# Fitting a helical minibinder to a viral ACB domain

This site posed a mixed chemical problem: a binder had to cover exposed leucine and isoleucine side chains while accommodating nearby lysines, an aspartate and the polar backbone of a loop. The target was an ACB domain-containing protein from a viral metagenome, and the binder was a 65-residue helical minibinder.

Target sequence: MSTDINVIFNQAANDASKLVGKVNDDALLQVYGLYKQATVGDNNTEKPSFFNFKASKKWEAWDSLKGMSKLLAQGQYIKVIKDLIAKNNL

Starting binder: MSRRERLERIYRRKRRAINRKYERQLRRVLREGGEDVIERIDEIVDRAQDALADLRLDFFLSLFN

Structure prediction before any mutation:
Amino acid sequence: MSTDINVIFNQAANDASKLVGKVNDDALLQVYGLYKQATVGDNNTEKPSFFNFKASKKWEAWDSLKGMSKLLAQGQYIKVIKDLIAKNNL
Amino acid sequence: MSRRERLERIYRRKRRAINRKYERQLRRVLREGGEDVIERIDEIVDRAQDALADLRLDFFLSLFN
């Protein structure tokens, strides 16, 4: 039976809660963007108002990954979470 | 088509090729499975990240030539 990457991905998403308060905003934005690319795919939404700085940064993080397949985004998410946990001794 | 638009199309074409290459490798690793599957995923993703970073740098530099 083949390996189900969704199981590995969901475990990584559960582990991502360990990062709250432990990593900088750029890392959290990277994690957010990969999560959206892995779960939704390409960003086809309208960019938020520039007055909403946080929403704009999240939108940009996701939009920058346009063209990346869901499968590759899942793989990247898994690696980034693993690396961030290891780097921060979590 | 402007020079920038042509360079952007080349960039997107190369990005698609990199994505497809590493997607195929991931699919093979997942199909094969095994106790080392997470390590093999990590290796493939690391190479994909390097290739995409190199492509981004090449595109950025091409805009200045």

All structures and binding outcomes here were predicted, with no affinity measurements behind them. Each variant was built on, and compared with, the best design up to that point, called the reference.

## 1. D46K

The first mutation replaced an aspartate on binder helix 2 with lysine. The starting design could not be placed reliably on the target, so the contacts of D46 were unknown.

Predicted binding was improved, and this variant became the reference. K46 only grazed target K79, which hardly explained the gain. The change in charge may have mattered more than any direct contact.

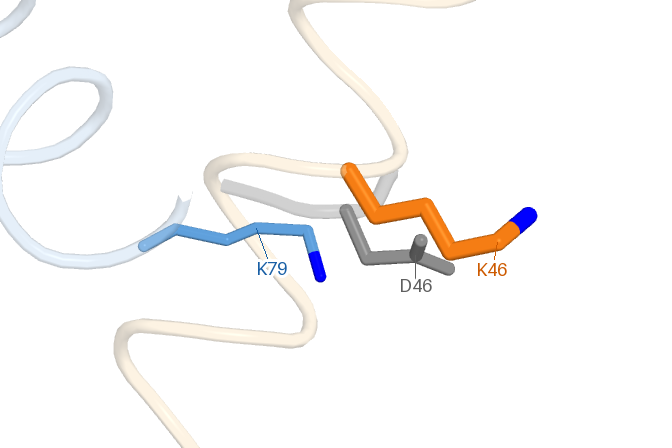
D46K near target K79, with the old side chain in gray, the new one in orange and target residues in blue. Here and below, any dashes link polar atoms that lie close in one sampled model; some don't hold up in repeat predictions, and the text doesn't count them.

## 2. L26I/K46E

Binder L26, on helix 1, had rested against target L71, while K46 lay at the edge of target K79.

Computed binding went down sharply, and no dependable binding mode remained. The β-branched isoleucine may have fitted L71 poorly, and glutamate restored the negative charge just removed from position 46. Either or both could have been responsible.

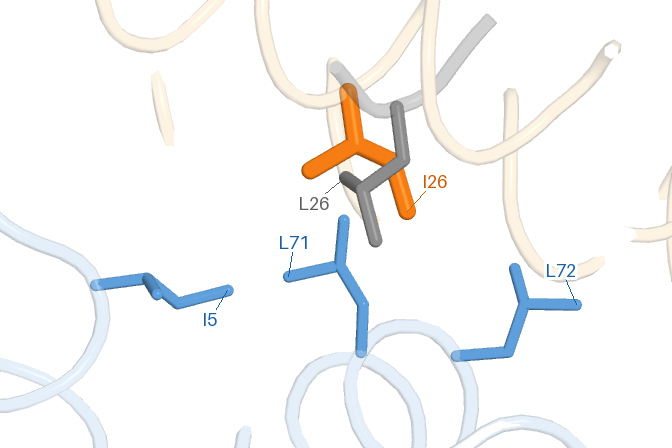
L26I with target I5, L71 and L72.

## 3. I38E

On binder helix 2, I38 had made a hydrophobic contact with target I8.

Glutamate here was expected to hurt, and the binder's placement became uncertain. The likely cost was trading a nonpolar partner for a carboxylate, which is expensive to strip of water beside a hydrocarbon side chain.

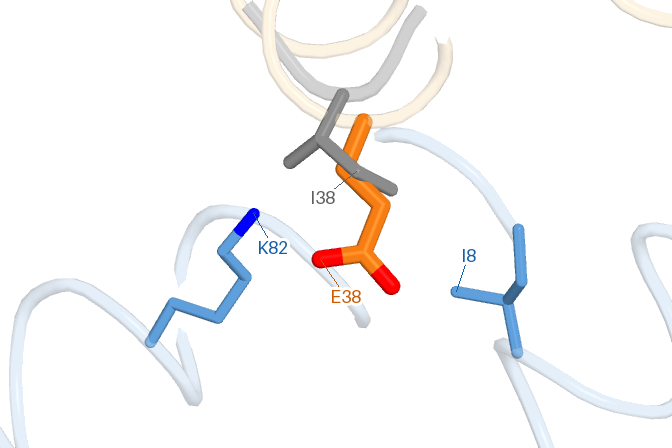
I38E with target I8 and K82.

## 4. K46R

This mutation kept the positive charge at binder position 46, where lysine had made marginal contact with target K79.

Predicted binding was essentially unchanged, so lysine stayed. Both R46 and binder Q49 now lay against target K79, but the additional contact brought no evident benefit. Either basic residue seemed to serve.

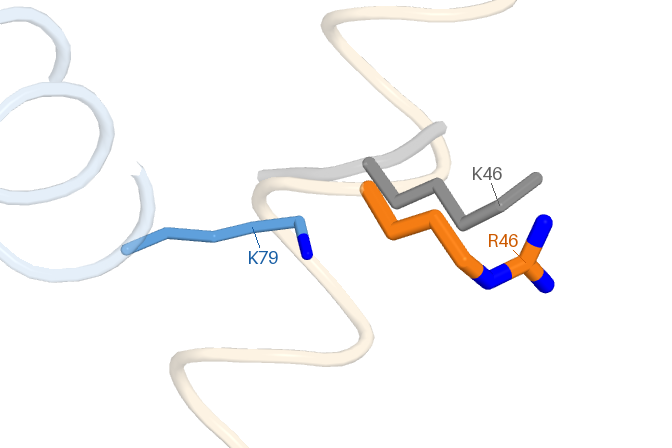
K46R beside target K79.

## 5. D42E

Binder D42, on helix 2, had leaned on target K79 and formed salt bridges with K79 and K82, while sitting close to the like-charged target D83.

Lengthening the acid left computed binding about level, and the mutation was not kept. E42 touched both lysines but formed a salt bridge only with K82, so the gains and losses may have cancelled.

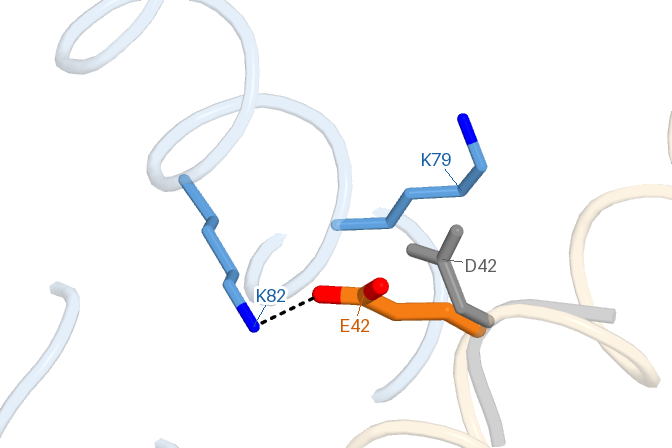
D42E with target K79 and K82.

## 6. D42K

Here the charge of binder D42 was reversed, at the spot where it had paired with target K79 and K82 and approached target D83.

Computed binding went up, and D42K joined the reference. K42 still lay along K79 and now formed a salt bridge with D83. Elsewhere, binder E23 gained a hydrogen bond to target S69 and contact with target L72, and binder I38 reached target K82. Turning repulsion from D83 into attraction probably helped, even at the price of the earlier salt bridges.

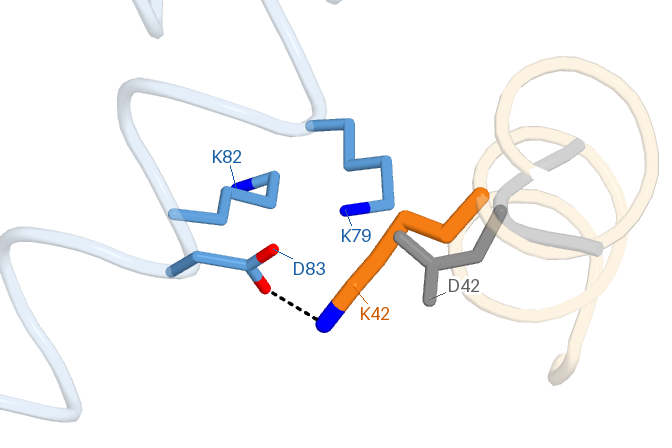
D42K among target K79, K82 and D83.

## 7. E23S/G34N

Binder E23, on helix 1, had hydrogen-bonded to target S69 and rested against S69, L71 and L72. G34, in the binder's loop, had just brushed target T3.

Predicted binding was greatly reduced, and the complex could no longer be modelled with confidence. Serine may have been too short to replace glutamate, or the loop may have needed glycine's backbone freedom. The pair did not separate these possibilities.

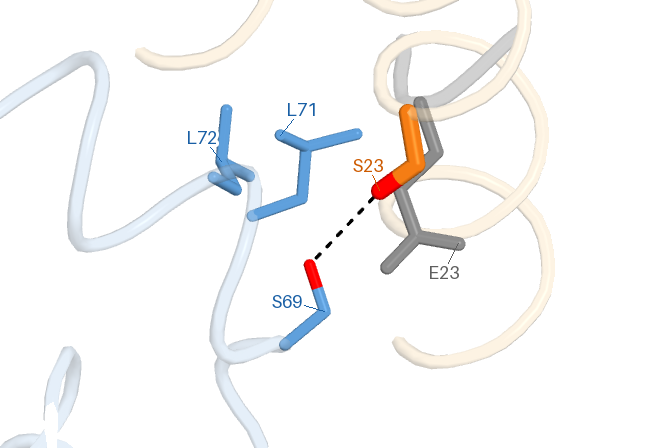
E23S with target S69, L71 and L72.

## 8. K42Y

Tyrosine replaced binder K42, which had contacted target K79 and paired with target D83.

Predicted binding was reduced. Y42 lay against target I78, K79 and K82, binder N19 reached target M68, and binder Q49 hydrogen-bonded to K79. However, the D83 salt bridge disappeared, along with the E23 and I38 contacts gained in variant 6. The ring's broader coverage apparently could not make up for them.

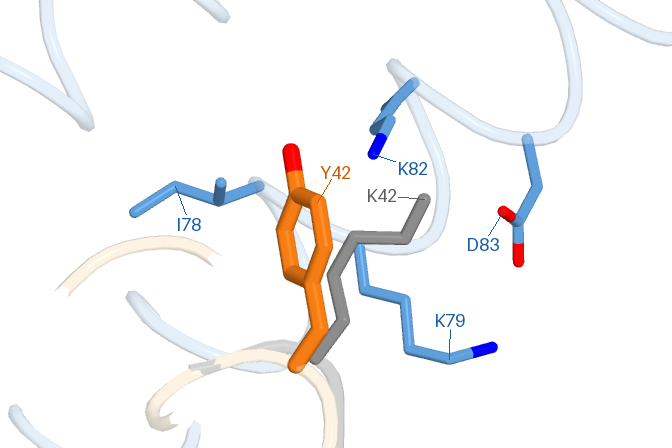
K42Y with target I78, K79, K82 and D83.

## 9. K46M

In the current reference, binder K46 lay against target K79. Methionine offered similar length without the charge.

Computed binding fell steeply. M46 made only slight contact with K79, a small structural difference for so large a drop. Together with the arginine result, this suggested that positive charge mattered here, although the local contacts did not show why.

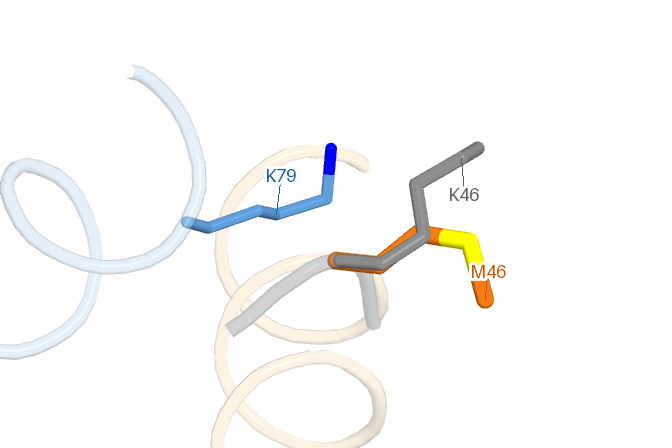
K46M beside target K79.

## 10. A48S

Binder A48, on helix 2, had lightly touched target L72, and serine added a hydroxyl to it.

The mutation was expected to hurt. S48 formed a hydrogen bond with target Q76, but binder E23 lost its bond to target S69 and its contact with L72. A new hydrogen bond must repay the loss of bonds to water, and this one may also have shifted the binder unfavorably.

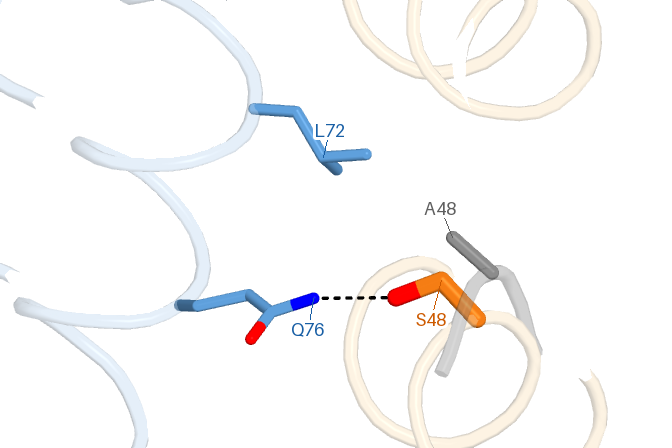
A48S with target L72 and Q76.

## 11. G33D

Aspartate replaced G33 in the binder's loop, which had skimmed target M1 and T3.

Predicted binding was much reduced, with no trustworthy arrangement of the two chains. Glycine can adopt backbone angles that strain other residues, so the turn between the helices may have depended on it. The added charge could also have contributed.

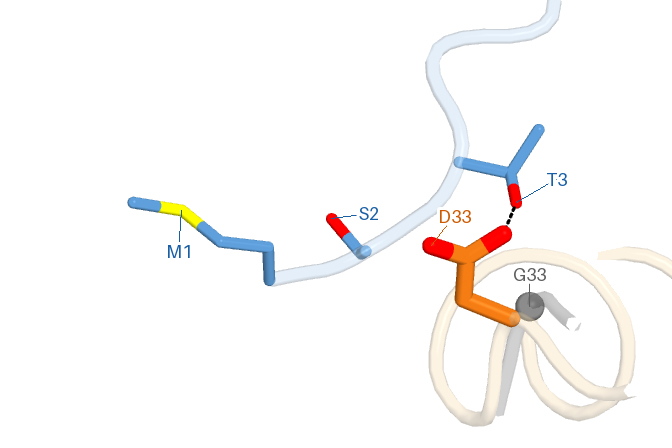
G33D near target M1, S2 and T3.

## 12. R15V/Q49M

Binder R15, on helix 1, had hydrogen-bonded to the backbone of target K66. Binder Q49, on helix 2, had rested on target Q76.

Computed binding went up substantially, and both mutations entered the reference. V15 sat against target G67, while M49 kept Q76 and added target M68. Binder N19 gained contact with target S69 and a hydrogen bond to its backbone, and binder K42 reached target K82. Binder E23 and K46 eased away from target L72 and K79, respectively.

The nonpolar side chains plausibly seated the binder better against the target's loop, but neither mutation was tested alone.

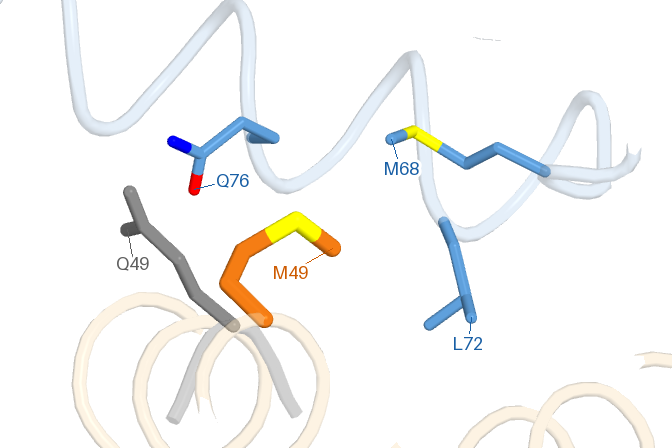
Q49M with target M68, L72 and Q76.

## 13. N19S/V45A

Both mutations shortened side chains. Binder N19, on helix 1, had hydrogen-bonded to the backbone of target G67 and S69, and binder V45, on helix 2, had covered target G75, Q76 and K79.

Predicted binding was about unchanged, and the reference stood. S19 bonded to both the backbone and side chain of S69, while A45 lost G75. Binder R12 gained hydrogen bonds to the backbone of target S64 and K66, whereas binder K42 and M49 lost target K82 and M68, respectively. Gains along helix 1 may have offset losses along helix 2.

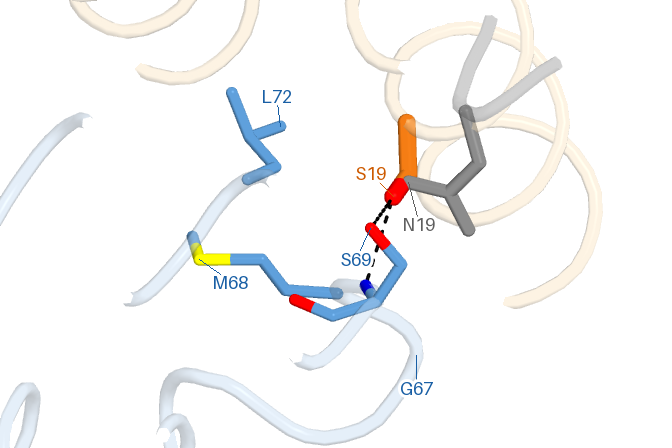
N19S with target G67, M68, S69 and L72.

## 14. K46F

An aromatic ring replaced binder K46, by now only in glancing contact with target K79.

This was expected to hurt considerably. F46 touched K79 just as lightly, and binder L26 lost contact with target L72. As with methionine, removing the positive charge was a plausible cause, perhaps through longer-range electrostatics or effects within the binder.

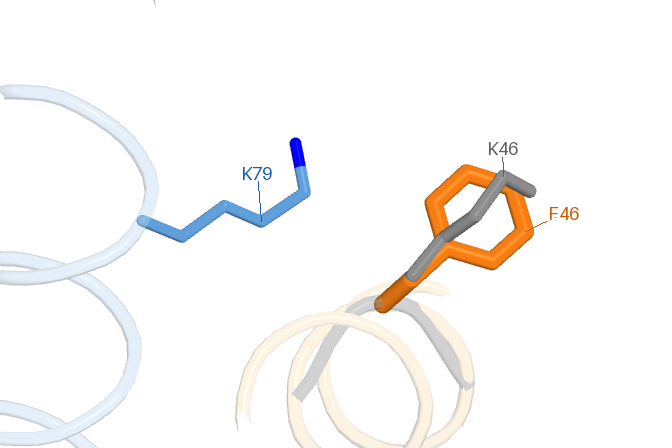
K46F beside target K79.

## 15. R56K

Binder R56, toward the end of helix 2, had made faint contact with target S64.

With lysine there, computed binding held roughly steady, and arginine was retained. K56 hydrogen-bonded to the S64 backbone, and binder L52 met target M68. These additions probably counted for little at the rim of the interface, where water competes for polar groups.

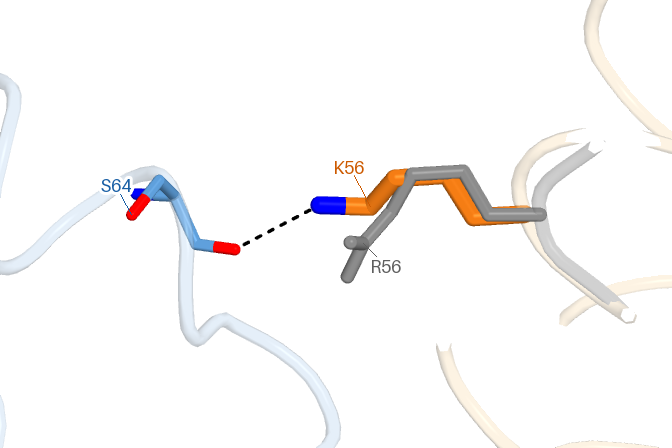
R56K near target S64.

## 16. V37S

Serine replaced V37, near the start of binder helix 2, which had nestled against target T3.

Predicted binding dropped markedly. S37 hydrogen-bonded to T3, but binder N19 lost its bond to the target S69 backbone and binder Y22 lost target L72. Valine's nonpolar bulk may have held the binder in an orientation that supported those distant contacts.

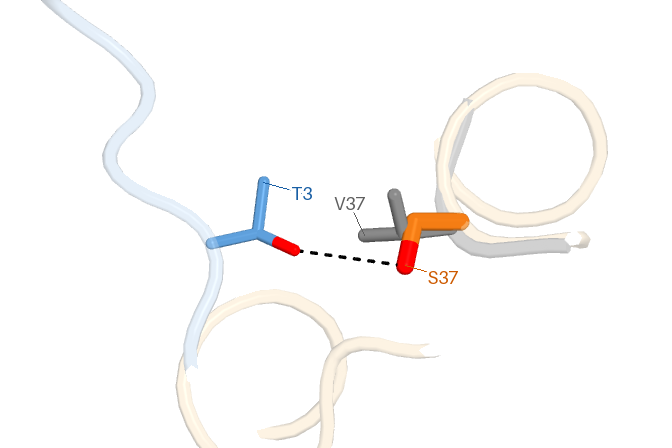
V37S beside target T3.

## 17. E8Y/R31E

Both positions lay on binder helix 1. E8 had no persistent contact with the target, and R31 had only grazed target M1 and S2.

Predicted binding was effectively unchanged, and neither mutation was adopted. Y8 likewise found no stable partner, and E31 remained at the fringe of M1 and S2. Both sites seemed tolerant, although opposing effects could not be excluded.

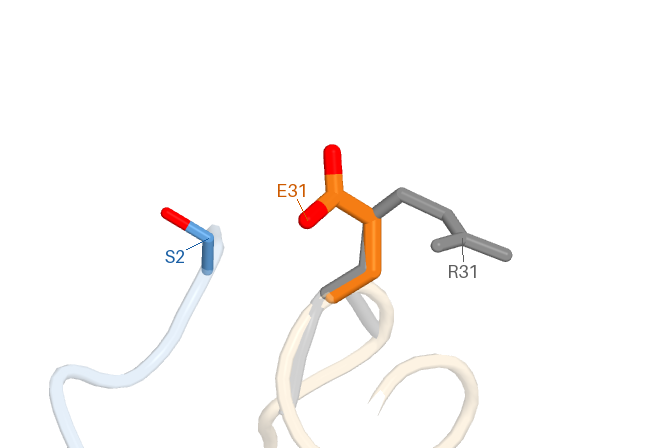
R31E near target S2.

## 18. R31E/V45A

Two earlier mutations appeared in a new pairing. Binder R31 had skirted target M1 and S2, and binder V45 had contacted target G75, Q76 and K79.

Computed binding went down by a wide margin. E31 stayed peripheral, and A45 again lost G75. Binder V15 lost target G67 and binder N19 lost target S69, despite new contacts from N19 to target M68 and from binder K46 and M49 to K79.

Alanine may have left a gap whose cost was offset in variant 13. Alternatively, the extra negative charge of R31E may have mattered once E8Y no longer partly balanced it.

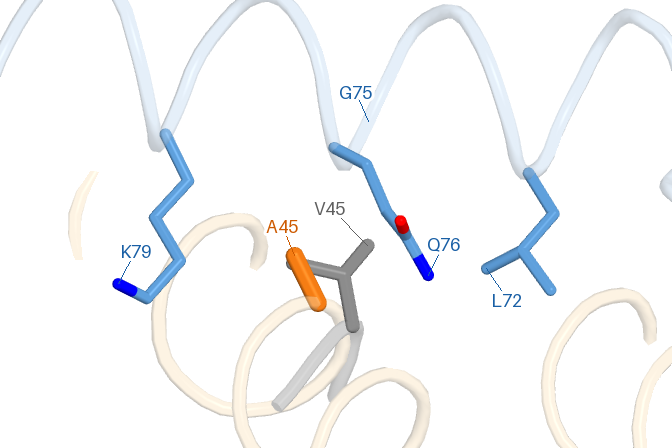
V45A with target L72, G75, Q76 and K79.

## The final design

The best design was variant 12, carrying R15V/D42K/D46K/Q49M relative to the start. Its predicted binding was greatly improved, and its interface was modelled with confidence.

Final binder: MSRRERLERIYRRKVRAINRKYERQLRRVLREGGEDVIERIKEIVKRAMDALADLRLDFFLSLFN

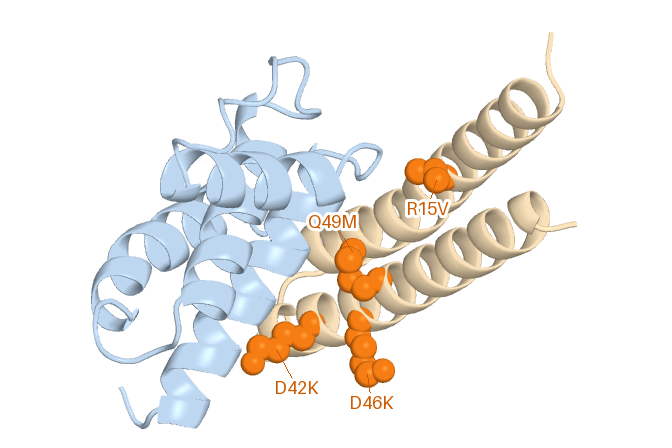
The final complex, with the target in pale blue, the binder in pale orange and side chains that differ from the start as orange spheres.

## What this target wants from a binder

The predictions favored a largely nonpolar core. Binder Y22, L26 and A48 covered target L72, with L26 also on L71, while binder I41 and V45 sat over target G75. Near the target's N-terminus, binder L30, V37 and I38 covered T3, I5 and I8. Several of these positions were never varied alone, so their roles rested mainly on the modelled structure.

At the target's G67–S69 loop, the favored combination was nonpolar V15 and M49 with hydrogen bonds from binder N19 and E23. Lysine was preferred at binder position 42, where it could pair with target D83. Position 46 favored lysine or arginine, despite having little direct contact.

The predictions argued against polar replacements at binder positions 37, 38 and 48, neutral or acidic residues at 46, and aspartate in place of loop G33. Shrinking V45 was risky and depended on the accompanying mutation. An extra hydrogen bond or a larger side chain did not improve predicted binding when it came at the expense of established contacts in the single mutants, so each change was best judged across the whole interface.